Biochemist: Which surface does the binder cover? The target is an HTH hxlR-type domain-containing protein from Pseudomonadota, and the minibinder has 73 residues.

Target: MDGLLRLISGPWTTFILWQMSQVEKIRFGELKRAVPGISSRVLTERLRKLEGAGLVHREYVPTVPPQVSYSLTKEGWMLRGVLEQMNDVAHKLGLNVPCHMSNSKDAA

Starting binder: SEKAEELVEELVAAALNVYEEMVKVLREIIESESEEKYEKRIEGIMDILRELFEEFFDLILAAIRKAEEEEEE

Co-folded model of the target and the binder:
């Protein structure tokens, strides 16, 4: 129960979308590193949900080895204003490492 | 408590602004898609927006608790 509640209450969706809004496309491993503490299972589940909602586009490049990249769709980019307002509040509150690391400075 | 009152007012305003932006996104998506194709997608988008707002609300609650702890000490 605690693990399920923590998964539901975590800021994973916000962090994932924020990180994706900082780049044109991103690979799974890069995104996982950009969202500290997220498990591969949770990240996979969130990306599938975002893809099913039409907010994230999954691109498969059939190279050797295969490359999978994720990007925001047109609708996903529409959420940028929501994410920016949330980020502004996090900055005003002086929130610690996860929110600070989720800001654009670390993506550079 | 004057600092705490100012914080609460800022957080309420922020929550209202976030909510308004979410409604704007939903309206734009609904206007851009046909009724039959968007029903499942809209349900998924609403679920994502609910998660974003819940995550944001948790942030607000943590900030209020932190401010209360500082007053008690």

Structural biologist: A mostly helical surface. Binder helix 1 follows the target from Glu75 to Leu93, while helix 2 also covers target Pro11 to Leu17 and the region around Lys49. All structures and binding outcomes here are computed, with no measurement to confirm them.

Biochemist: Binder Glu21 touches target Gly81 and Val82, binder Ile29 touches target Glu75, and binder Glu51 forms salt bridges with target Arg46 and Lys49. Do E21K, I29T and E51Q weaken binding?

Structural biologist: Yes, they are predicted to. Positions 21 and 29 disengage, the bridges disappear and the binder shifts. Any of these losses could contribute.

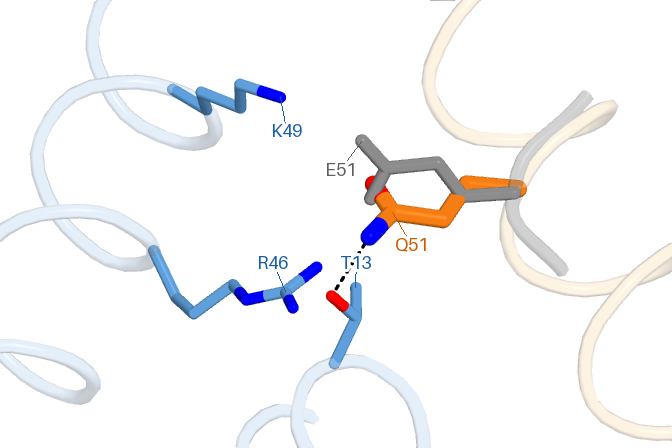
E51Q beside target Thr13, Arg46 and Lys49, with the old side chain gray, the new orange and the target blue. Here and below, any dashes link polar atoms that lie close in one sampled model; the discussion ignores those that don't recur across predictions.

Biochemist: Binder Arg41 and Phe53 only graze the surface, while binder Glu55 hydrogen-bonds to the target backbone from Trp12 to Thr14. Do R41L, F53I and E55L improve, impair or maintain binding?

Structural biologist: They impair it, by prediction. The binder shifts, and its Leu55 touches target Pro11 but cannot form those hydrogen bonds, a plausible cost.

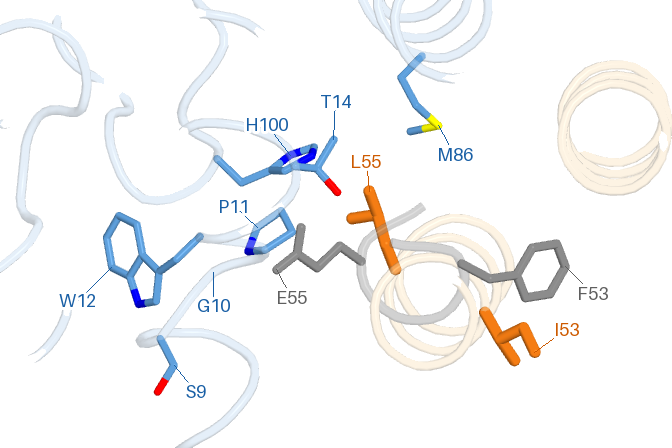
E55L and F53I with target Pro11, Trp12, Thr14 and Met86.

Biochemist: Binder Arg50, unlike its salt-bridged neighbor, has no lasting partner. Say whether R50A with E51K raises binding.

Structural biologist: It doesn't; predicted binding is flat. Binder Lys51 sits near the likewise positive target Arg46, suggesting the original bridges are dispensable.

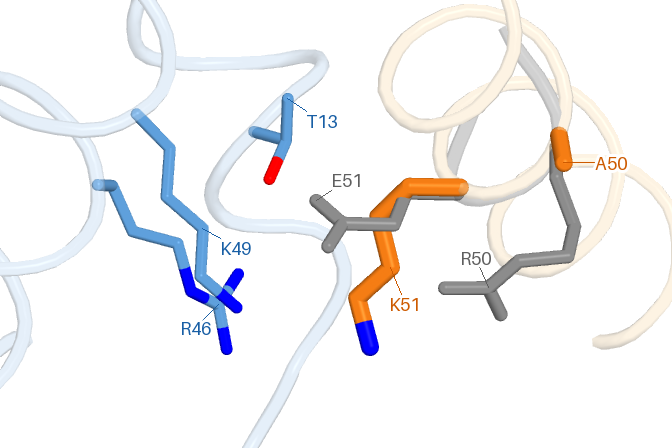
E51K and R50A with target Thr13, Arg46 and Lys49.

Biochemist: Binder Val18 contacts target Gln85 and Met86, binder Glu31 is unengaged, and binder Leu52 rests against target Thr13, Thr14 and Leu17. Rate V18Y, E31R and L52M.

Structural biologist: Very harmful, the predictions say. Position 18 loses its backbone hydrogen bond to target Gln85, perhaps through tyrosine's bulk. The methionine reaches target Leu83 and Met86.

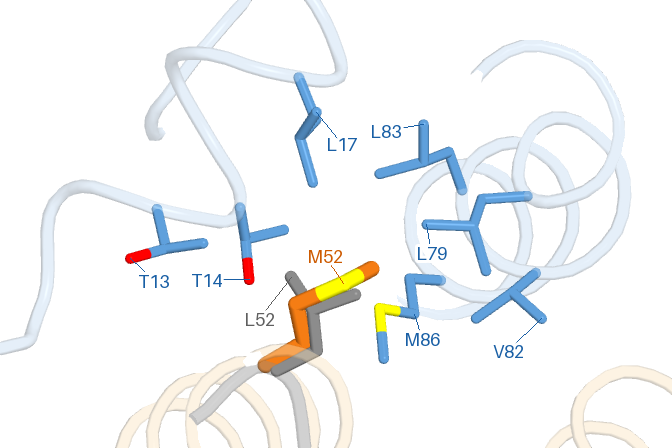
L52M with target Leu17, Leu83 and Met86.

Biochemist: Binder Met22 lies against target Val82, and binder Glu55 holds the target backbone. Do M22E and E55M weaken binding?

Structural biologist: Yes, predicted binding falls sharply. A charge now meets hydrophobic target Val82, and position 55 loses its hydrogen bonds. Both probably hurt.

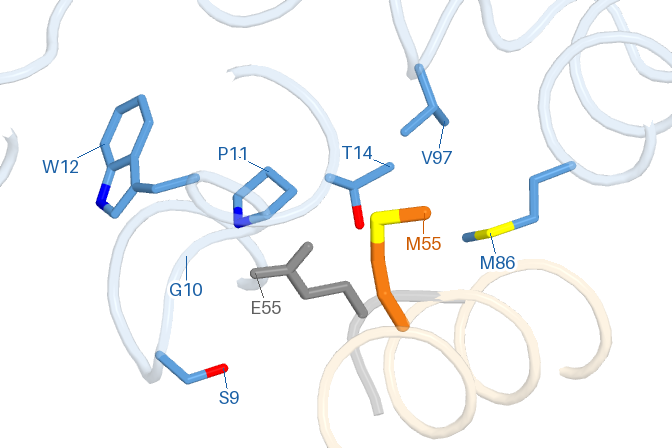
E55M with target Pro11, Thr14 and Met86.

Biochemist: Binder Arg41 brushes target Ala53 and Gly54. Estimate the effect of R41Q with E51L, which replaces the bridging glutamate.

Structural biologist: Computed binding is likely maintained. Binder Leu51 leans on target Lys49, so packing may serve in place of charge pairing.

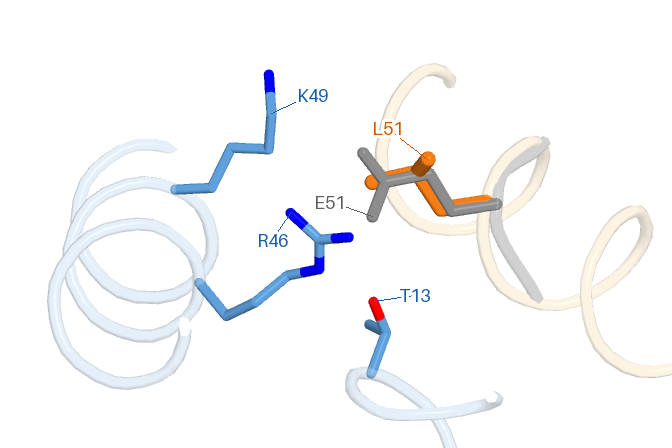
E51L with target Thr13, Arg46 and Lys49.

Biochemist: Neither binder Phe57 nor Lys66 keeps hold of the target. Do F57V and K66R raise binding?

Structural biologist: They do in the predictions, and this mutant becomes the current lead. Neither new residue makes a lasting contact, so the contacts don't explain the gain.

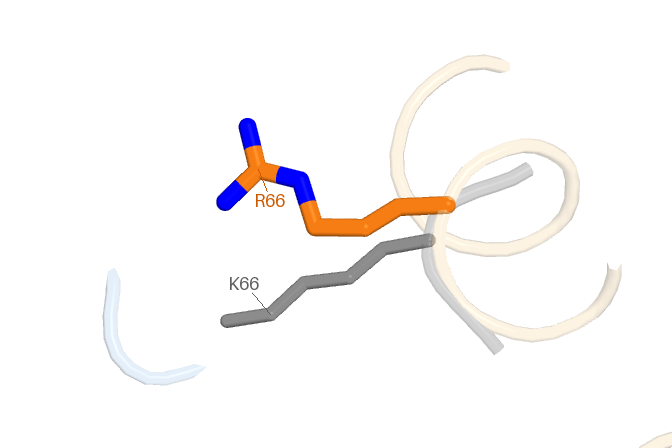
K66R, with no target residue near enough to draw.

Biochemist: On that lead, binder Asn17 skims target Gln85 and binder Met22 covers target Val82. Rate N17Q with M22K.

Structural biologist: Most likely very harmful to modelled binding. Binder Lys22 still meets target Val82. Both charges have now accompanied large losses here, suggesting a nonpolar preference.

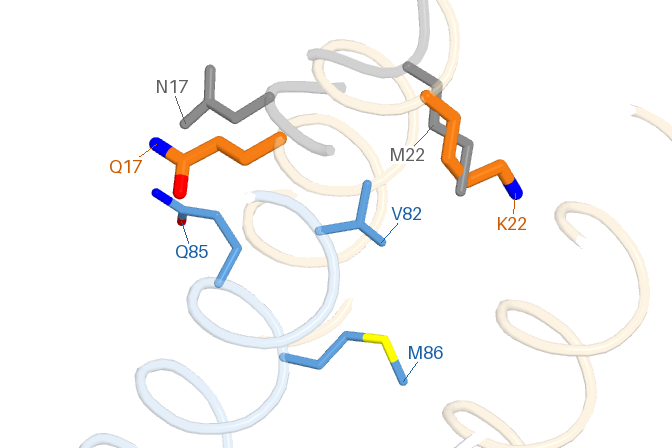
M22K and N17Q with target Val82, Gln85 and Met86.

Biochemist: Binder Leu11 and Ala63 both touch target Leu93. Do L11F and A63L weaken binding?

Structural biologist: Yes, as modelled. Binder Phe11 loses contact, although binder Leu63 adds target Leu95. There may be too little room for both larger residues.

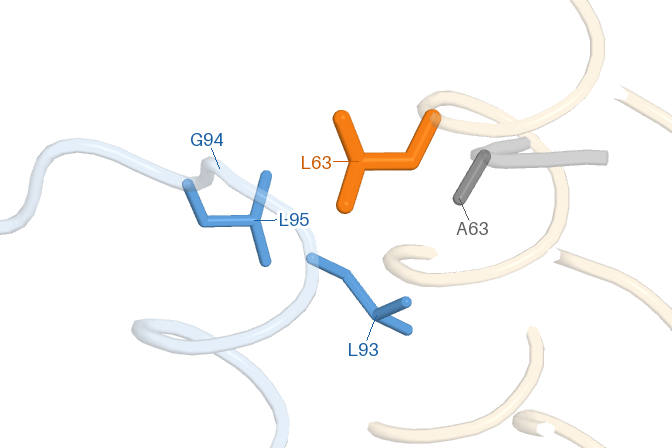
A63L with target Leu93, Gly94 and Leu95.

Biochemist: Binder Leu59 meets target Leu95, and binder Glu51 has its bridges. What is your estimate for E51Y with L59A?

Structural biologist: Predicted binding is impaired. The tyrosine lies against target Thr13 and Lys49, while the alanine hardly reaches target Leu95. Since position 51 tolerates other changes, I suspect the shortened position 59.

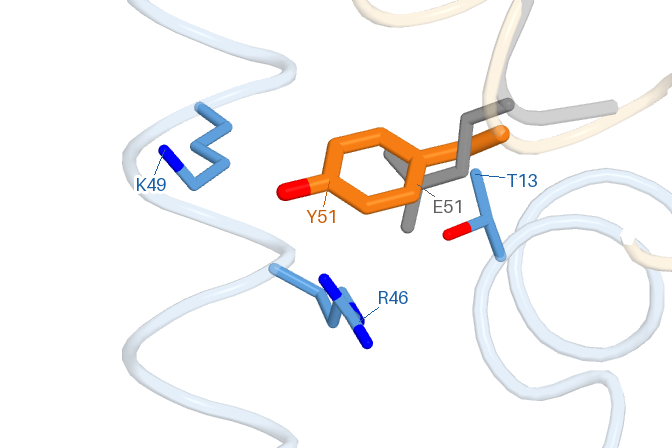
E51Y with target Thr13, Arg46 and Lys49.

Biochemist: Binder Glu10 has no regular contact, and binder Val25 sits on target Met78 and Leu79. Say whether E10Y with V25L raises binding.

Structural biologist: It doesn't; it lowers predicted binding. The tyrosine gains target Val89 and Lys92, and the leucine adds target Glu75. However, binder Leu11 leaves target Leu93, which may outweigh those gains.

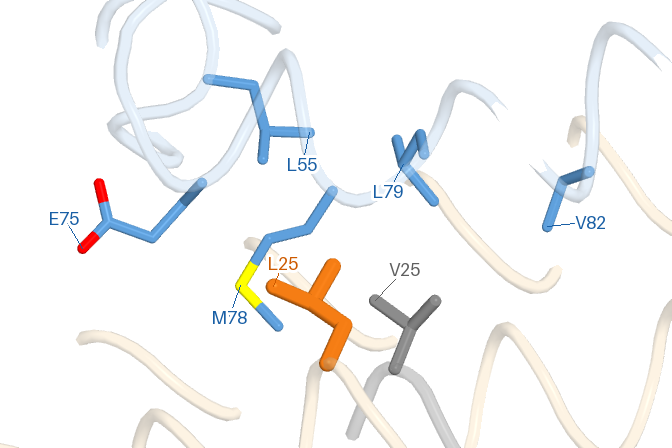
V25L with target Glu75, Met78 and Leu79.

Biochemist: In the current lead, binder Glu21 touches target Val82 and Gln85, and binder Glu33 lies near target Glu75. Rate E21G with E33I.

Structural biologist: Neutral, by prediction. Both new residues make only glancing contact. Relief of charge repulsion may offset lost packing, or neither may matter much.

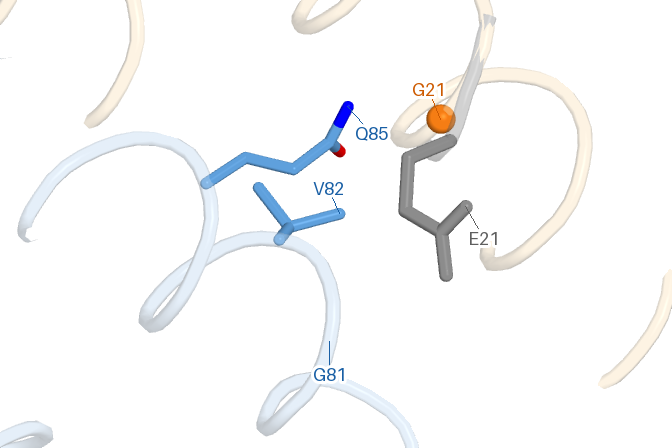
E21G with target Gly81, Val82 and Gln85.

Biochemist: Binder Leu52 and Glu55 both engage target Thr13 and Thr14. Do L52F and E55L weaken binding?

Structural biologist: Yes, the predicted drop is large. Both reach target Met86 and the binder shifts. Added hydrophobic contact apparently cannot replace the glutamate's hydrogen bonds, though the ring may also crowd the site.

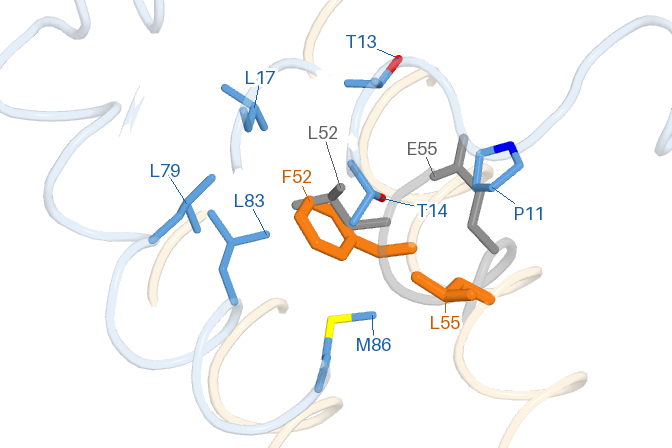
L52F and E55L with target Thr14, Leu17 and Met86.

Biochemist: Binder Glu33 neighbors target Glu75, and binder Glu51 pairs with target Arg46 and Lys49. Do E33D and E51R improve, impair or maintain binding?

Structural biologist: They are expected to maintain it. Binder Arg51 touches target Thr13 despite the positive charges nearby, again suggesting a permissive position.

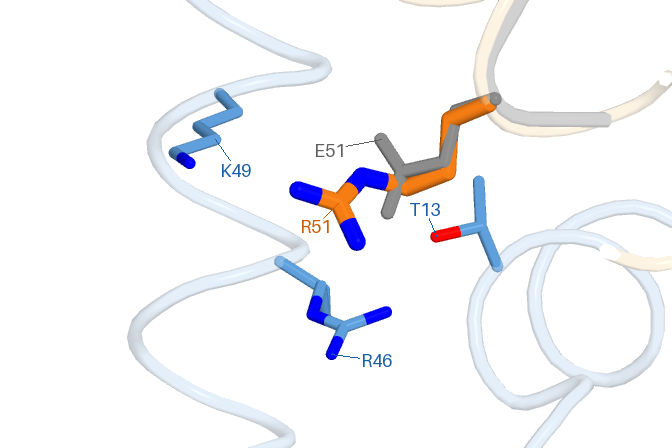
E51R with target Thr13, Arg46 and Lys49.

Biochemist: Binder Asn17 and Leu49 just brush target Gln85 and Leu79, respectively. Do N17Q and L49I raise binding?

Structural biologist: They don't; computed binding falls. Binder Ile49 sits more closely against target Leu79, so the contacts offer no clear reason.

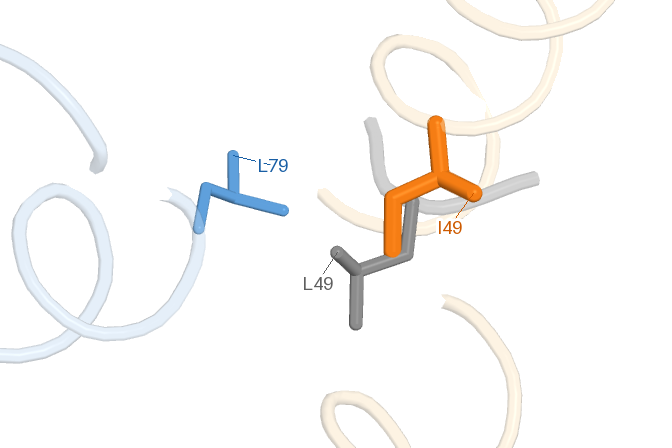
L49I with target Leu79.

Biochemist: Binder Val18 and Glu21 share target Gln85, and binder Gly44 grazes target Ala53. Rate V18L, E21L and G44A.

Structural biologist: Very harmful to predicted binding. The leucines leave target Gln85 for Val82, Met78 and Leu79, and the alanine meets target Ala53. As with tyrosine, a larger position 18 loses its backbone hydrogen bond, hinting at limited space.

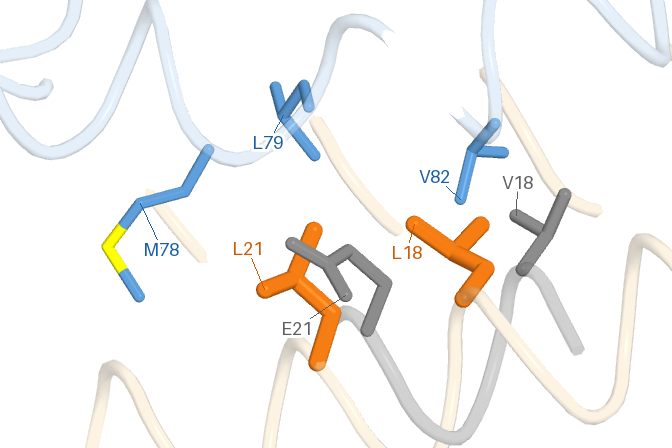
E21L and V18L with target Met78, Leu79 and Val82, the old binder overlaid on the new pose.

Biochemist: Binder Leu11 touches target Leu93, and binder Leu52 touches target Thr13, Thr14 and Leu17. Do L11V and L52M weaken binding?

Structural biologist: Yes, that is the prediction. The valine keeps its partner, while the methionine trades the threonines for target Leu83 and Met86. Valine may fill its space less well, but neither change is isolated.

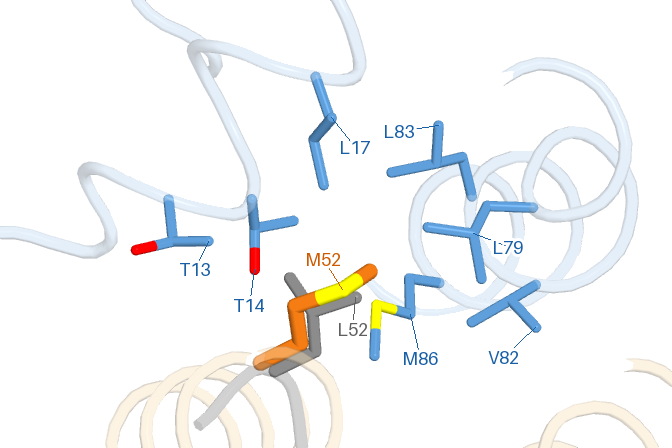
L52M with target Thr13, Thr14, Leu83 and Met86.

Biochemist: Binder Leu52 has those same original partners, binder Leu59 touches target Leu95, and binder Ala62 is unengaged. Estimate the effect of L52M, L59M and A62Y.

Structural biologist: Predicted binding improves, making this the current lead. Binder Met52 contacts target Leu17, Leu83 and Met86; binder Met59 spans target Val89, Ala90 and Leu95; and binder Tyr62 also reaches target Leu95. Since L52M appears in two weaker mutants, packing at 59 and 62 is the likelier source, though all three may cooperate.

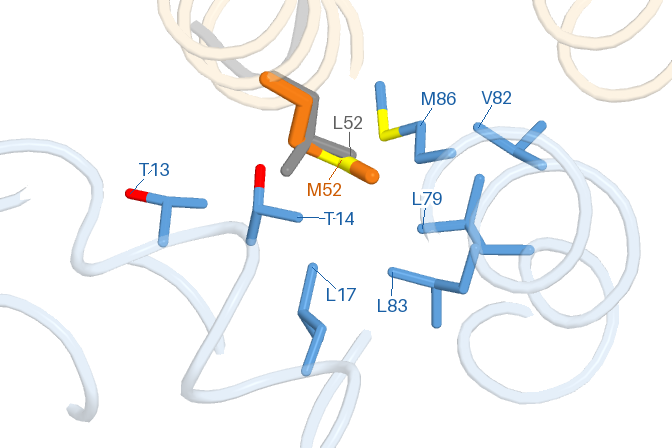
L52M with target Leu17, Leu83 and Met86.

Biochemist: Binder Ala14 skims target Val89, binder Glu33 is near target Glu75, and binder Ala63 touches target Leu93. Say whether A14G, E33V and A63P raise binding.

Structural biologist: They don't; modelled binding drops. The proline contacts target Leu95, which binder Tyr62 loses. Glycine and proline both tend to destabilize helices, a plausible cause.

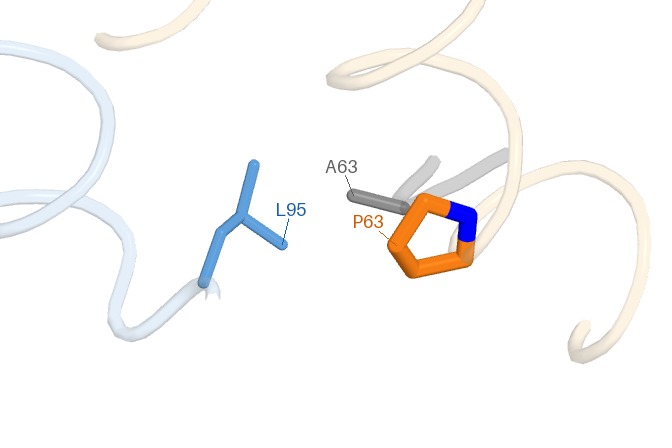
A63P with target Leu95, the old binder overlaid on the new pose.

Biochemist: Which design comes out best?

Structural biologist: The one carrying L52M, F57V, L59M, A62Y and K66R. It is predicted to bind better than the start, with a confidently modelled interface.

Final binder: SEKAEELVEELVAAALNVYEEMVKVLREIIESESEEKYEKRIEGIMDILREMFEEFVDMILYAIRRAEEEEEE

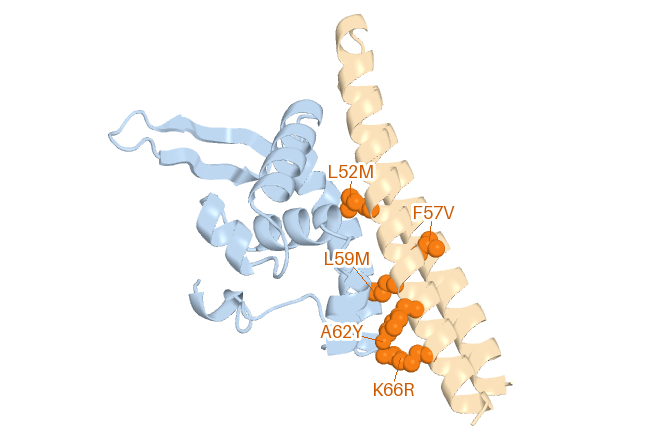
The final complex, with the target pale blue, the binder pale orange and the changed side chains as orange spheres.

Biochemist: What does this target want from a binder?

Structural biologist: The predictions favor hydrophobic packing around a polar anchor, binder Glu55, which bonds to the backbone of target Thr13 and Thr14. On binder helix 1, they favor Leu11, compact Val18 and Val25, and nonpolar Met22. On helix 2, binder Ile48 and Phe56 pack throughout but are never varied, while Met52, Met59 and Tyr62 together suit the target's hydrophobic surface from Leu17 across to Leu95. Binder position 51 accepts varied chemistry.

Because the changes come in groups, these preferences are inferences. The predictions argue against a hydrophobic residue at binder position 55, charge at 22, bulk at 18, trimming 59, and helix breakers at 14 and 63.